# A minibinder on the helices and loop of an ABC transporter subunit

The surface this binder covers combines arginine-bearing helices, a largely hydrophobic loop and a neighbouring strand. It belongs to an ABC transporter ATP-binding protein from Chromatiales, and the binder has 82 residues.

Target sequence: MSRATLHAIARHYGTGRQQVTALDSVSFELARGEFLAVVGPSGSGKSSLLNICGLIDSPSSGRYQLDDVAVDRLNPQQRCTYRRRHIGFVFQRHQLIPAMTVFENIAYPLYLNGMATAQIRTEVNALLEKIGLTQRHRHLPRQLSGGERQRVGIARALIKKPKLVIADEPSASLDHQHAYASLQLMRELNREHGASFLIASHDAFVIEQCDRKISLFDGRLVDSDA

Starting binder: MKKYDKYLEKMLKALVKGDYEKFEKVARKFIKEFGFSELSEEKLQELYEYTKDFIKEKGYKGNIEKLKLELFWEIFLYINAH

In silico complex, binder last:
């Protein structure tokens, strides 16, 4: 059973002769628990696709369903609520909130969803142990190594147990060893949860660790491992 | 979070009033102060509309501290999603 189904998804910007088509009739499915790589050159539409799948942007046309919900039909508030509960984000360079501690960064999604403070403390502390950062819970991002920031960013995306995680170049600025470790941590933290992952990457080691890939060129799918 | 508070409160007030000019001025200072990439006026207009729709649905009543956290997260997502 599919986690996500996209049918004839299109995205256009601007009007008239200055209109730019970022996506042109993109269709695919993402299985439950699947790690799907999105590959393509700069300007192929990867960012537009990730933004639509993450409910940050709406398609210009087409259908998009997550589980049994037609998420392309949600109004802005419904999209915000759905995203807050069900979609995790791993940013390029594992961007953390600079003025917040490790604990605060990881806890943020739980606060947004209204979890009680005592439960937040319990859940964040348990996850800190899993990623080996219990002793750094009061540190700011600038006090962390790149690998430590990587682990915090992944933990933040997964602590709310999302249905879908959007990861945009999660290994950018990392060597192959760290890129591989990022994927392994995502799989480890997801082991009993079953979130599906949509991962934009140009790193061959990252792509090889995904279950499958789809390729974009000029806003269209051009290849599939299906 | 206290260093972000004054910017978030000003942006919230601007969003409630529909005052893009005030929102833009505060948002540019916020983005610069905290080291995020600067946005074009076109992107700031898009951010304004995005966050205004979010705030409109929530209203202004209730837990202001939670609303500030929600606004910050939406801005953070938008900037990093490019």
């Amino acid at each position: 059973m599919s986690r996500a189904t996209l049918h004839a998804i299109a995205r256009h910007y601007g009007t008239g002769r200055q209109q730019v088509t970022a996506l042109d009739s993109v269709s695919f499915e993402l299985a439950r628990g699947e790690f799907l790589a999105v590959v393509g050159p700069s300007g192929s539409g990867k960012s537009s696709l990730l933004n639509i799948c993450g409910l940050i942007d709406s398609p210009s046309s087409g259908r998009y369903q997550l589980d049994d919900v037609a998420v392309d039909r949600l109004n802005p508030q419904q999209r915000c609520t759905y995203r807050r509960r069900h979609i995790g984000f791993v940013f390029q360079r594992h961007q953390l909130i600079p003025a917040m501690t490790v604990f605060e960064n990881i806890a943020y999604p739980l606060y947004l969803n209204g979890m009680a403070t005592a439960q937040i403390r319990t859940e964040v502390n348990a996850l800190l142990e899993k990623i080996g950062l219990t002793q750094r819970h009061r540190h700011l991002p600038r006090q962390l190594s790149g690998g430590e920031r990587q682990r915090v960013g992944i933990a933040r995306a997964l602590i709310k147990k999302p249905k879908l995680v959007i990861a945009d170049e999660p290994s950018a600025s990392l060597d192959h060893q760290h890129a591989y470790a990022s994927l392994q941590l995502m799989r480890e933290l997801n082991r009993e949860h079953g979130a599906s992952f949509l991962i934009a990457s140009h790193d061959a080691f990252v792509i090889e660790q995904c279950d499958r890939k789809i390729s974009l060129f000029d806003g269209r799918l051009v290849d599939s491992d299906a | 979070m206290k260093k972000y508070d004054k910017y978030l409160e000003k942006m919230l007030k601007a969003l409630v009033k529909g005052d893009y000019e005030k929102f833009e001025k505060v948002a540019r200072k916020f983005i610069k102060e905290f080291g995020f990439s600067e946005l074009s006026e076109e992107k700031l207009q898009e951010l304004y509309e995005y966050t205004k729709d979010f705030i409109k649905e929530k209203g202004y009543k209730g837990n202001i501290e939670k609303l500030k956290l929600e606004l910050f997260w939406e801005i953070f997502l938008y900037i990093n999603a490019h």

Every structure and outcome here is computed, with effects judged from predicted interfaces and nothing measured. Each trial makes several changes to the reference, the best binder so far, and the reference carries on unaltered unless it is beaten.

## Helices 3 and 4 against the target

Would you expect tyrosine in place of Phe54 and Phe76, lysine in place of Glu57 and alanine in place of Phe72 to destabilise the complex? No, predicted stability stays about the same. The binder's Tyr76 keeps most of its packing and adds hydrogen bonds to target Arg156 and the backbone of His94 and Gln95. These may offset the packing lost at the other three positions.

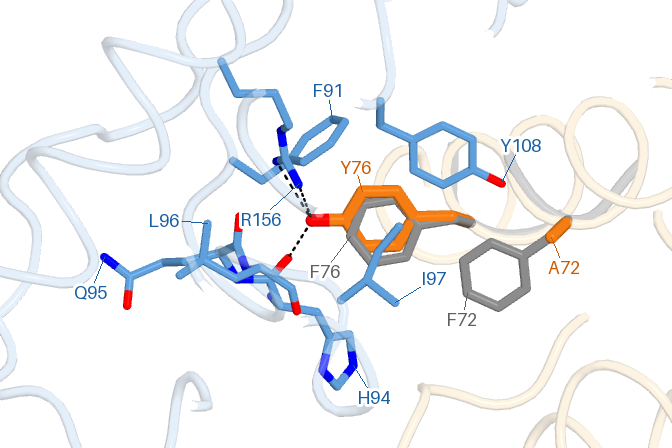
Tyrosine in place of Phe76 and alanine in place of Phe72 near target Phe91, Tyr108 and Arg156, with old side chains gray, new ones orange and target residues blue. Each close-up shows one of several predicted models, with close polar atoms joined by dashes; the text counts only contacts that most of the models share.

How does complex formation fare with asparagine in place of Tyr50, phenylalanine in place of Leu69, isoleucine in place of Trp73 and proline in place of Ala81? It is predicted to be strongly disfavoured, and no reliable pose emerges. Losing the tryptophan's broad contact with target Tyr108, Leu112 and Arg156 could be responsible, though proline may also disturb the helix.

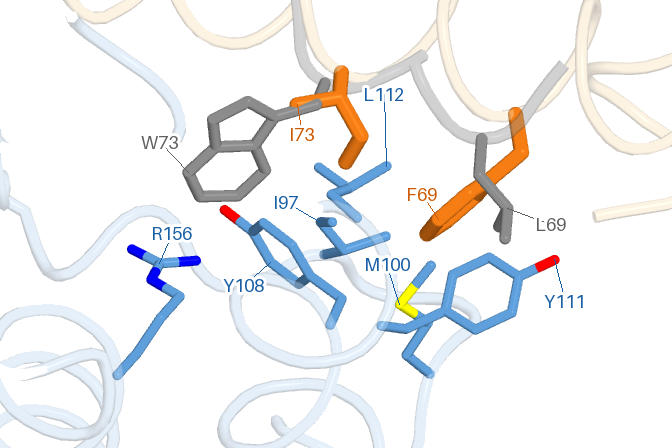
Isoleucine in place of Trp73 and phenylalanine in place of Leu69, with target Tyr108, Leu112 and Arg156.

What happens with phenylalanine in place of Lys58 and Leu69, and tyrosine in place of Glu70? Predicted binding weakens. The binder's Phe69 reaches further, to target Met100 and Tyr111, but Tyr70 gives up a salt bridge to target Arg84 and Phe58 finds no partner. The extra packing apparently cannot cover those losses.

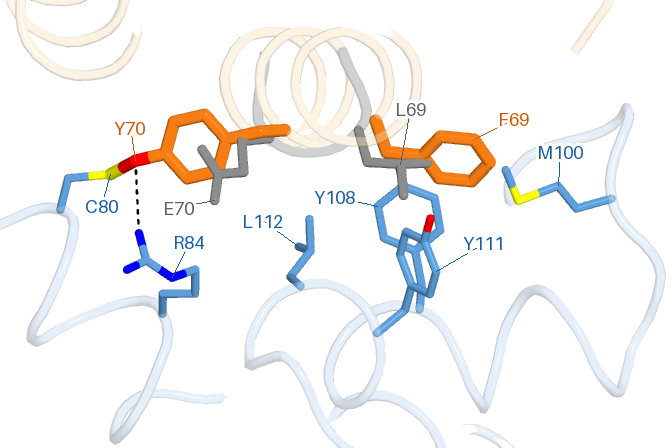
Phenylalanine in place of Leu69 and tyrosine in place of Glu70, with target Arg84, Met100 and Tyr111.

Is the target held more firmly with methionine in place of Phe34, arginine in place of Gln45, isoleucine in place of Tyr50 and serine in place of Ala81? Yes, in the prediction, and all four carry forward. The binder's Ser81 still rests on target Ile56 and adds a backbone hydrogen bond to Asn51. However, Ile50 loses the tyrosine's bond to target Arg83 and the other two hardly engage, so the contacts explain little.

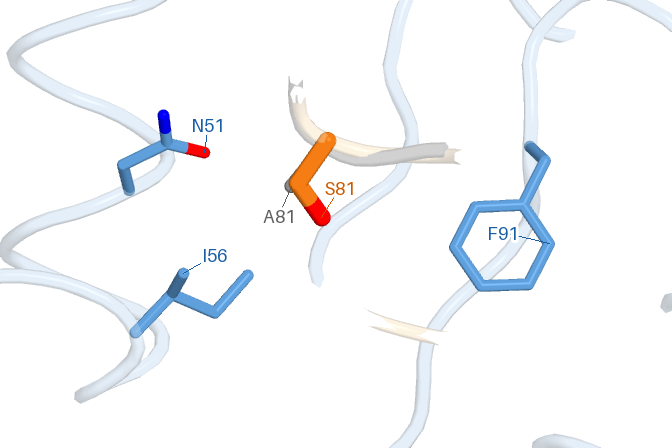
Serine in place of Ala81, with target Asn51, Ile56 and Phe91.

Does recognition improve with tryptophan in place of Glu74, glutamate in place of Leu77 and threonine in place of Asn80? No, it is predicted to worsen sharply, with no dependable pose. The binder's Leu77 had nestled against target Ile56, Phe89 and Phe91, poor company for a charge. Glu74's salt bridges to target Arg83 and Arg84 are removed too.

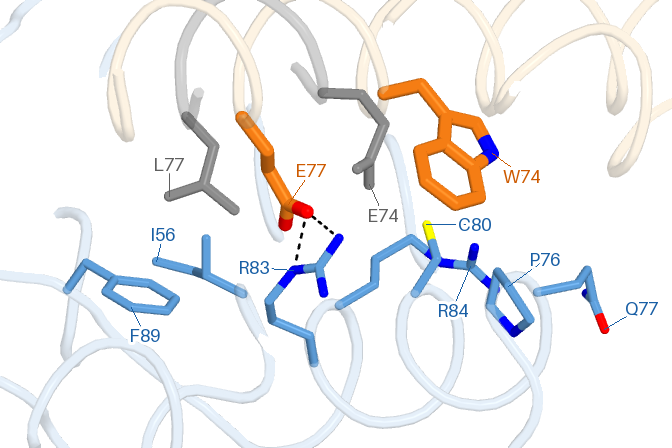
Glutamate in place of Leu77 and tryptophan in place of Glu74, with target Ile56, Arg83, Arg84 and Phe89.

## Around target Arg84 and Tyr108

Should arginine in place of Met34, tyrosine in place of Phe54 and tryptophan in place of Phe72 destabilise the complex? Yes, it is likely destabilised. The binder's Tyr54 trades packing on target Cys80 and Arg84 for a hydrogen bond to that arginine, while Arg34 loses a faint touch on target Pro98. Trp72 keeps the old partners, and no clear cause stands out.

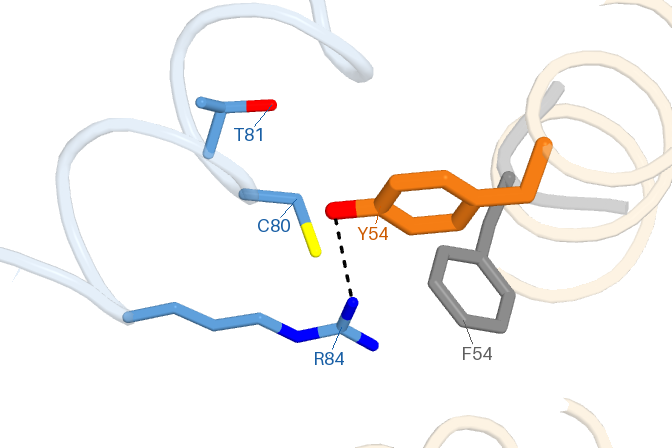
Tyrosine in place of Phe54 near target Cys80 and Arg84, with the old binder laid onto the new pose.

What do leucine in place of Phe36 and methionine in place of Lys58 and Phe72 do to complex formation? It is predicted to be essentially unaffected. The binder's Met72 keeps target Tyr108 and exchanges Ile97 for Met100, one hydrophobic neighbour for another. Leu36 and Met58 only graze the target, suggesting the old contacts there contribute little.

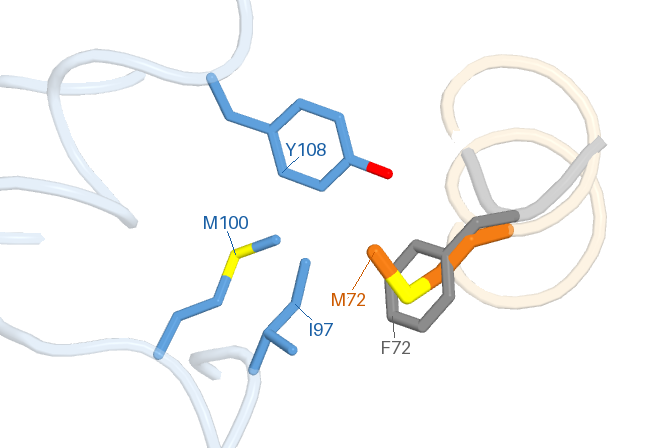
Methionine in place of Phe72, with target Ile97, Met100 and Tyr108.

What if we go with leucine in place of Phe36 and glutamate in place of Asp53 and Phe54? Predicted binding improves, and this becomes the reference. The binder's Glu54 replaces ring packing with a salt bridge to target Arg84, and its unchanged Glu46 now pairs with target Arg79. Charge complementarity is a plausible reason, though no single change is isolated.

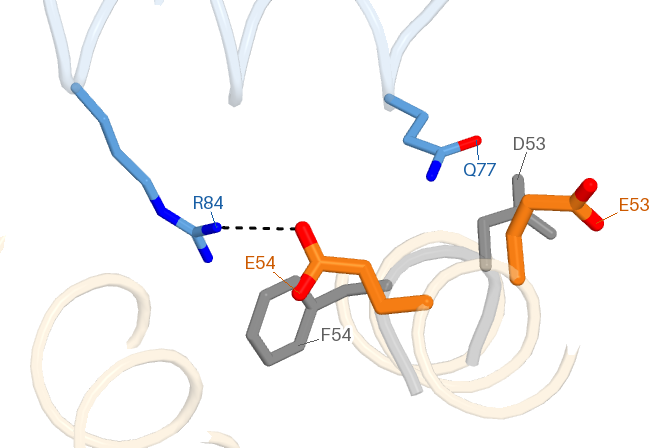
Glutamate in place of Phe54 and Asp53 near target Gln77 and Arg84, with the old binder laid onto the new pose.

Do proline in place of Glu42, arginine in place of Glu54 and glycine in place of Glu57 leave the target more firmly bound? No, less firmly in the prediction. The binder's Arg54 puts positive charge beside target Arg84 where there was a salt bridge, and Gly57 loses a hydrogen bond to target Gln77. Both probably hurt, and proline and glycine also favour helices poorly.

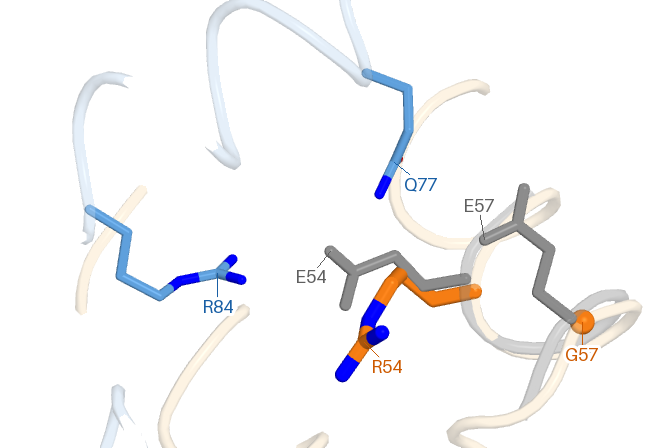
Arginine in place of Glu54 and glycine in place of Glu57, with target Gln77 and Arg84.

Is recognition better with arginine in place of Met1, isoleucine in place of Lys66 and phenylalanine in place of Glu74? No, it is predicted to be about the same. The binder's Phe74 keeps target Cys80 but forfeits both arginine salt bridges. Compensation may come from Ile66 meeting target Leu112 and the binder's Ser37 bonding to target His94.

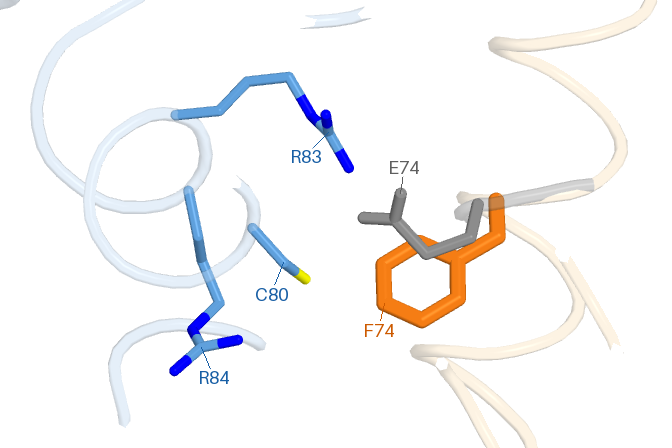
Phenylalanine in place of Glu74, with target Cys80, Arg83 and Arg84.

## The hydrophobic face of helix 4

Would phenylalanine in place of Leu69, aspartate in place of Trp73 and tyrosine in place of His82 destabilise the complex? Yes, it is likely much less stable. The binder's Tyr82 gains extensive packing, including on target Phe89 and Phe91, and Asp73 pairs with target Arg84. But position 73 loses target Arg156, and a small acid is probably a poor substitute for a broad ring against Tyr108 and Leu112.

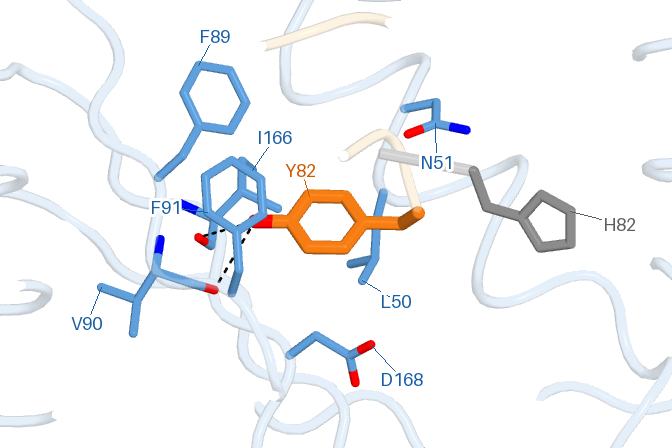
Tyrosine in place of His82, with target Asn51, Phe89, Phe91 and Ile166.

How does complex formation respond to phenylalanine in place of Leu69 and Leu77, and tryptophan in place of Phe76? It is predicted to be disfavoured. The binder's Phe77 keeps the leucine's partners, but Trp76 leaves target Phe91 and reaches Pro98. Binder Asn80 and Ser81 also lose packing, so the added bulk may unseat the helix's end.

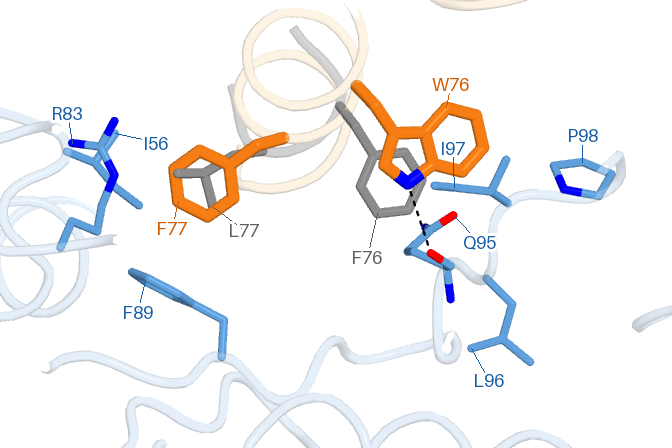
Tryptophan in place of Phe76 and phenylalanine in place of Leu77, with target Ile56, Phe89, Gln95 and Pro98.

What happens with valine in place of Glu46, arginine in place of Ile50 and tyrosine in place of Trp73? Predicted binding gets far weaker. The binder's Tyr73 retains target Tyr108 and Leu112 but misses Arg156, hinting that a single ring is too small. Val46 also drops the salt bridge to target Arg79, and Arg50 brings positive charge to an already basic patch.

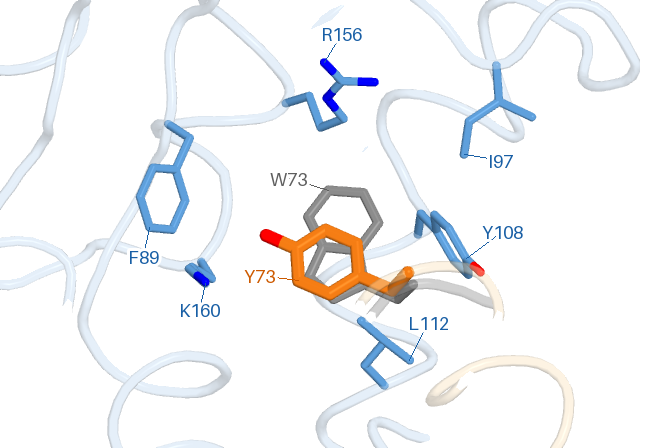
Tyrosine in place of Trp73, with target Tyr108, Leu112 and Arg156.

Is the hold firmer with asparagine in place of Glu57, methionine in place of Trp73 and glutamate in place of Tyr78? No, it is predicted to be far looser. The binder's Met73 touches target Ile97 and Tyr108 but loses Leu112 and Arg156, and binder Leu69 and Phe72 come off Tyr108. The tryptophan may therefore help seat its neighbours, although Asn57 and Glu78 also surrender contacts.

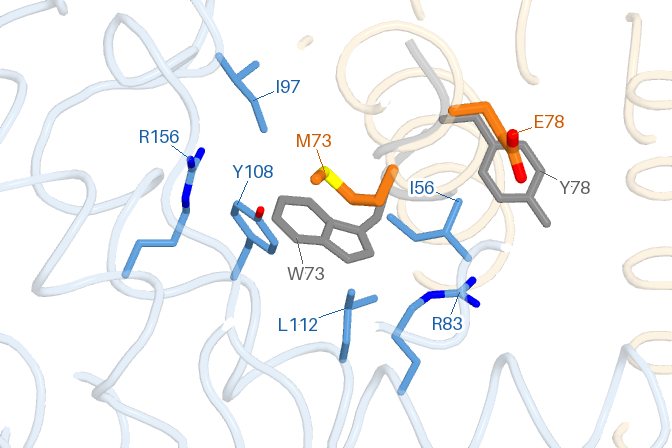
Methionine in place of Trp73 and glutamate in place of Tyr78, with target Ile56, Tyr108, Leu112 and Arg156.

Does recognition gain from alanine in place of Trp73, arginine in place of Leu77 and glutamine in place of Asn80? No, it is predicted to deteriorate badly, without a trustworthy pose. Alanine removes the large ring, and arginine puts a charge where leucine met target Phe89, Phe91 and the like-charged Arg83. Either could be enough.

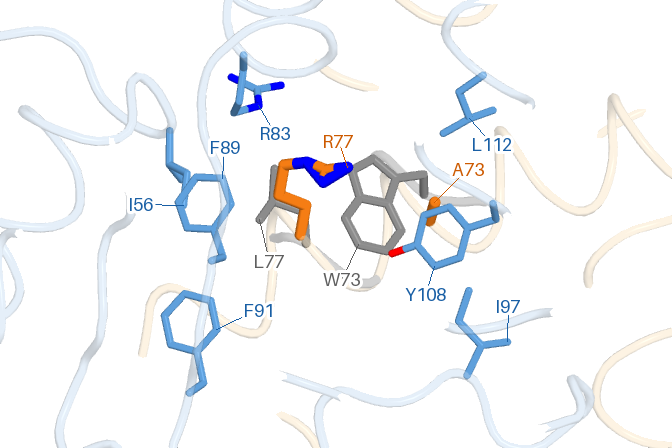
Arginine in place of Leu77 and alanine in place of Trp73, with target Arg83, Phe89, Phe91 and Tyr108.

## Along the target loop from Phe91 to Met100

Would you expect arginine in place of Ile50, glutamine in place of Glu54 and glutamate in place of Phe76 to destabilise the complex? Yes, severely in the prediction. The binder's Glu76 merely brushes target Leu96 and Ile97, where the ring had packed against both, plus Phe91 and Gln95. Gln54 loses the salt bridge to target Arg84 and Arg50 sits near target Arg83, so both packing and electrostatics seem to suffer.

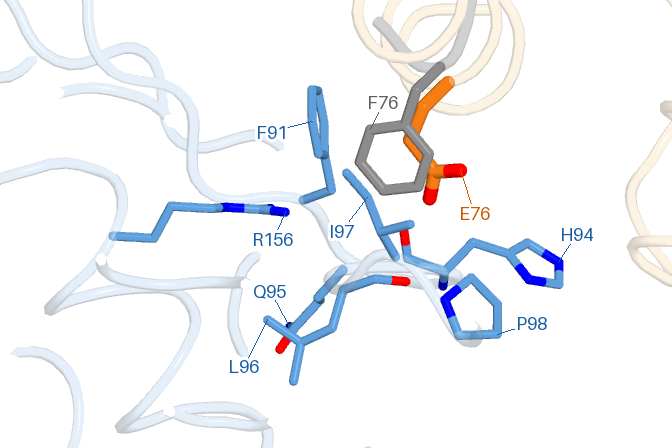
Glutamate in place of Phe76, with target Phe91, Gln95, Leu96 and Ile97.

What is the effect on complex formation of isoleucine in place of Leu47 and Phe72, and arginine in place of Lys58? It is predicted to be favoured, and the reference takes all three. The binder's Ile72 keeps target Tyr108 and moves from Ile97 to Met100, while its unchanged Ser37 bonds to target Arg93 and His94. Ile47 stays off the target and Arg58 remains near the like-charged target Arg84. Similar contacts have appeared without any gain, so the cause is uncertain.

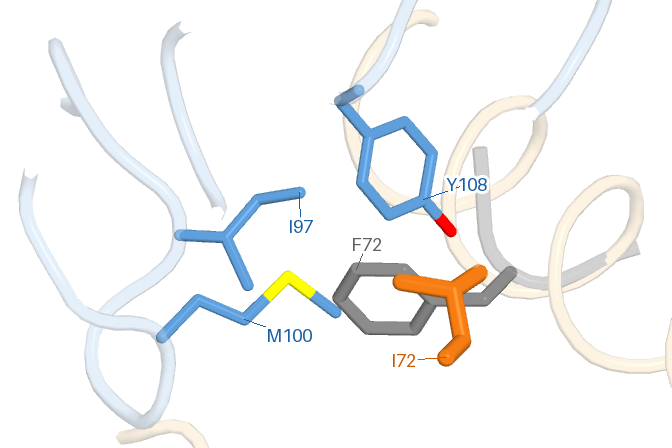
Isoleucine in place of Phe72, with target Ile97, Met100 and Tyr108.

What follows from valine in place of Glu74 and Ile79, and aspartate in place of Asn80? Predicted binding weakens greatly. Binder positions 79, 80 and 37 all lose target His94, including the asparagine's hydrogen bond to its backbone, which aspartate's side chain cannot donate. Val74 loses its salt bridges, but their earlier loss was tolerated, which points tentatively to the His94 contacts.

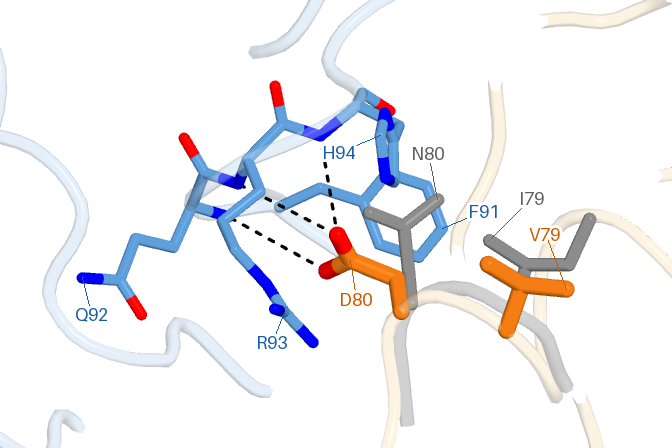
Aspartate in place of Asn80 and valine in place of Ile79, with target Phe91, Arg93 and His94.

## What the target wants

The best design combines the changes that introduced Ser81, Glu54 and Ile72 with the others made in those trials. It is predicted to bind far better than the start, with a confidently modelled interface.

Final binder: MKKYDKYLEKMLKALVKGDYEKFEKVARKFIKEMGLSELSEEKLREIYEITKEEIKERGYKGNIEKLKLELIWEIFLYINSH

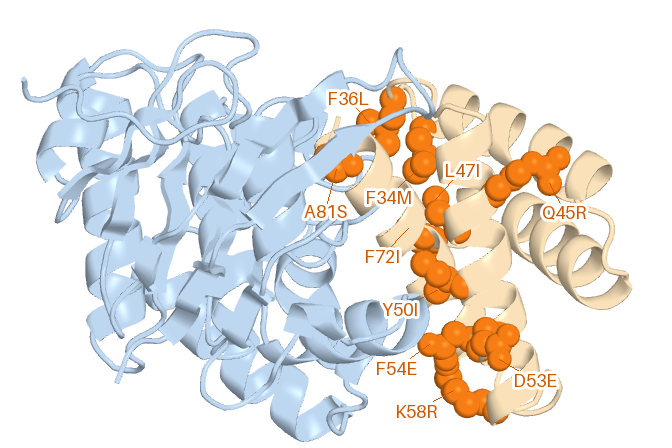
The final complex, with the target pale blue, the binder pale orange and side chains that differ from the start as orange spheres.

The predictions favour an interface carried by the binder's helix 4, with the caution that changes always came in groups. Keep tryptophan at binder position 73, against target Phe91, Tyr108, Leu112 and Arg156, since every design replacing it fares far worse. Position 76 suits phenylalanine or tyrosine against the target loop, and position 77 suits leucine against target Ile56, Phe89 and Phe91. Asparagine at 80 and isoleucine at 79 are favoured beside target His94.

Around this core, the predictions favour glutamates at binder positions 54 and 70 facing target Arg84, though the one at 74 can be traded. Position 72 accepts several small or medium hydrophobic residues. Avoid charges at binder positions 73, 76 and 77, and arginine at 50 or 54. Extra bulk is no sure gain either: phenylalanine at 69 or 77 and tryptophan at 72 or 76 appear only in designs predicted to bind less well.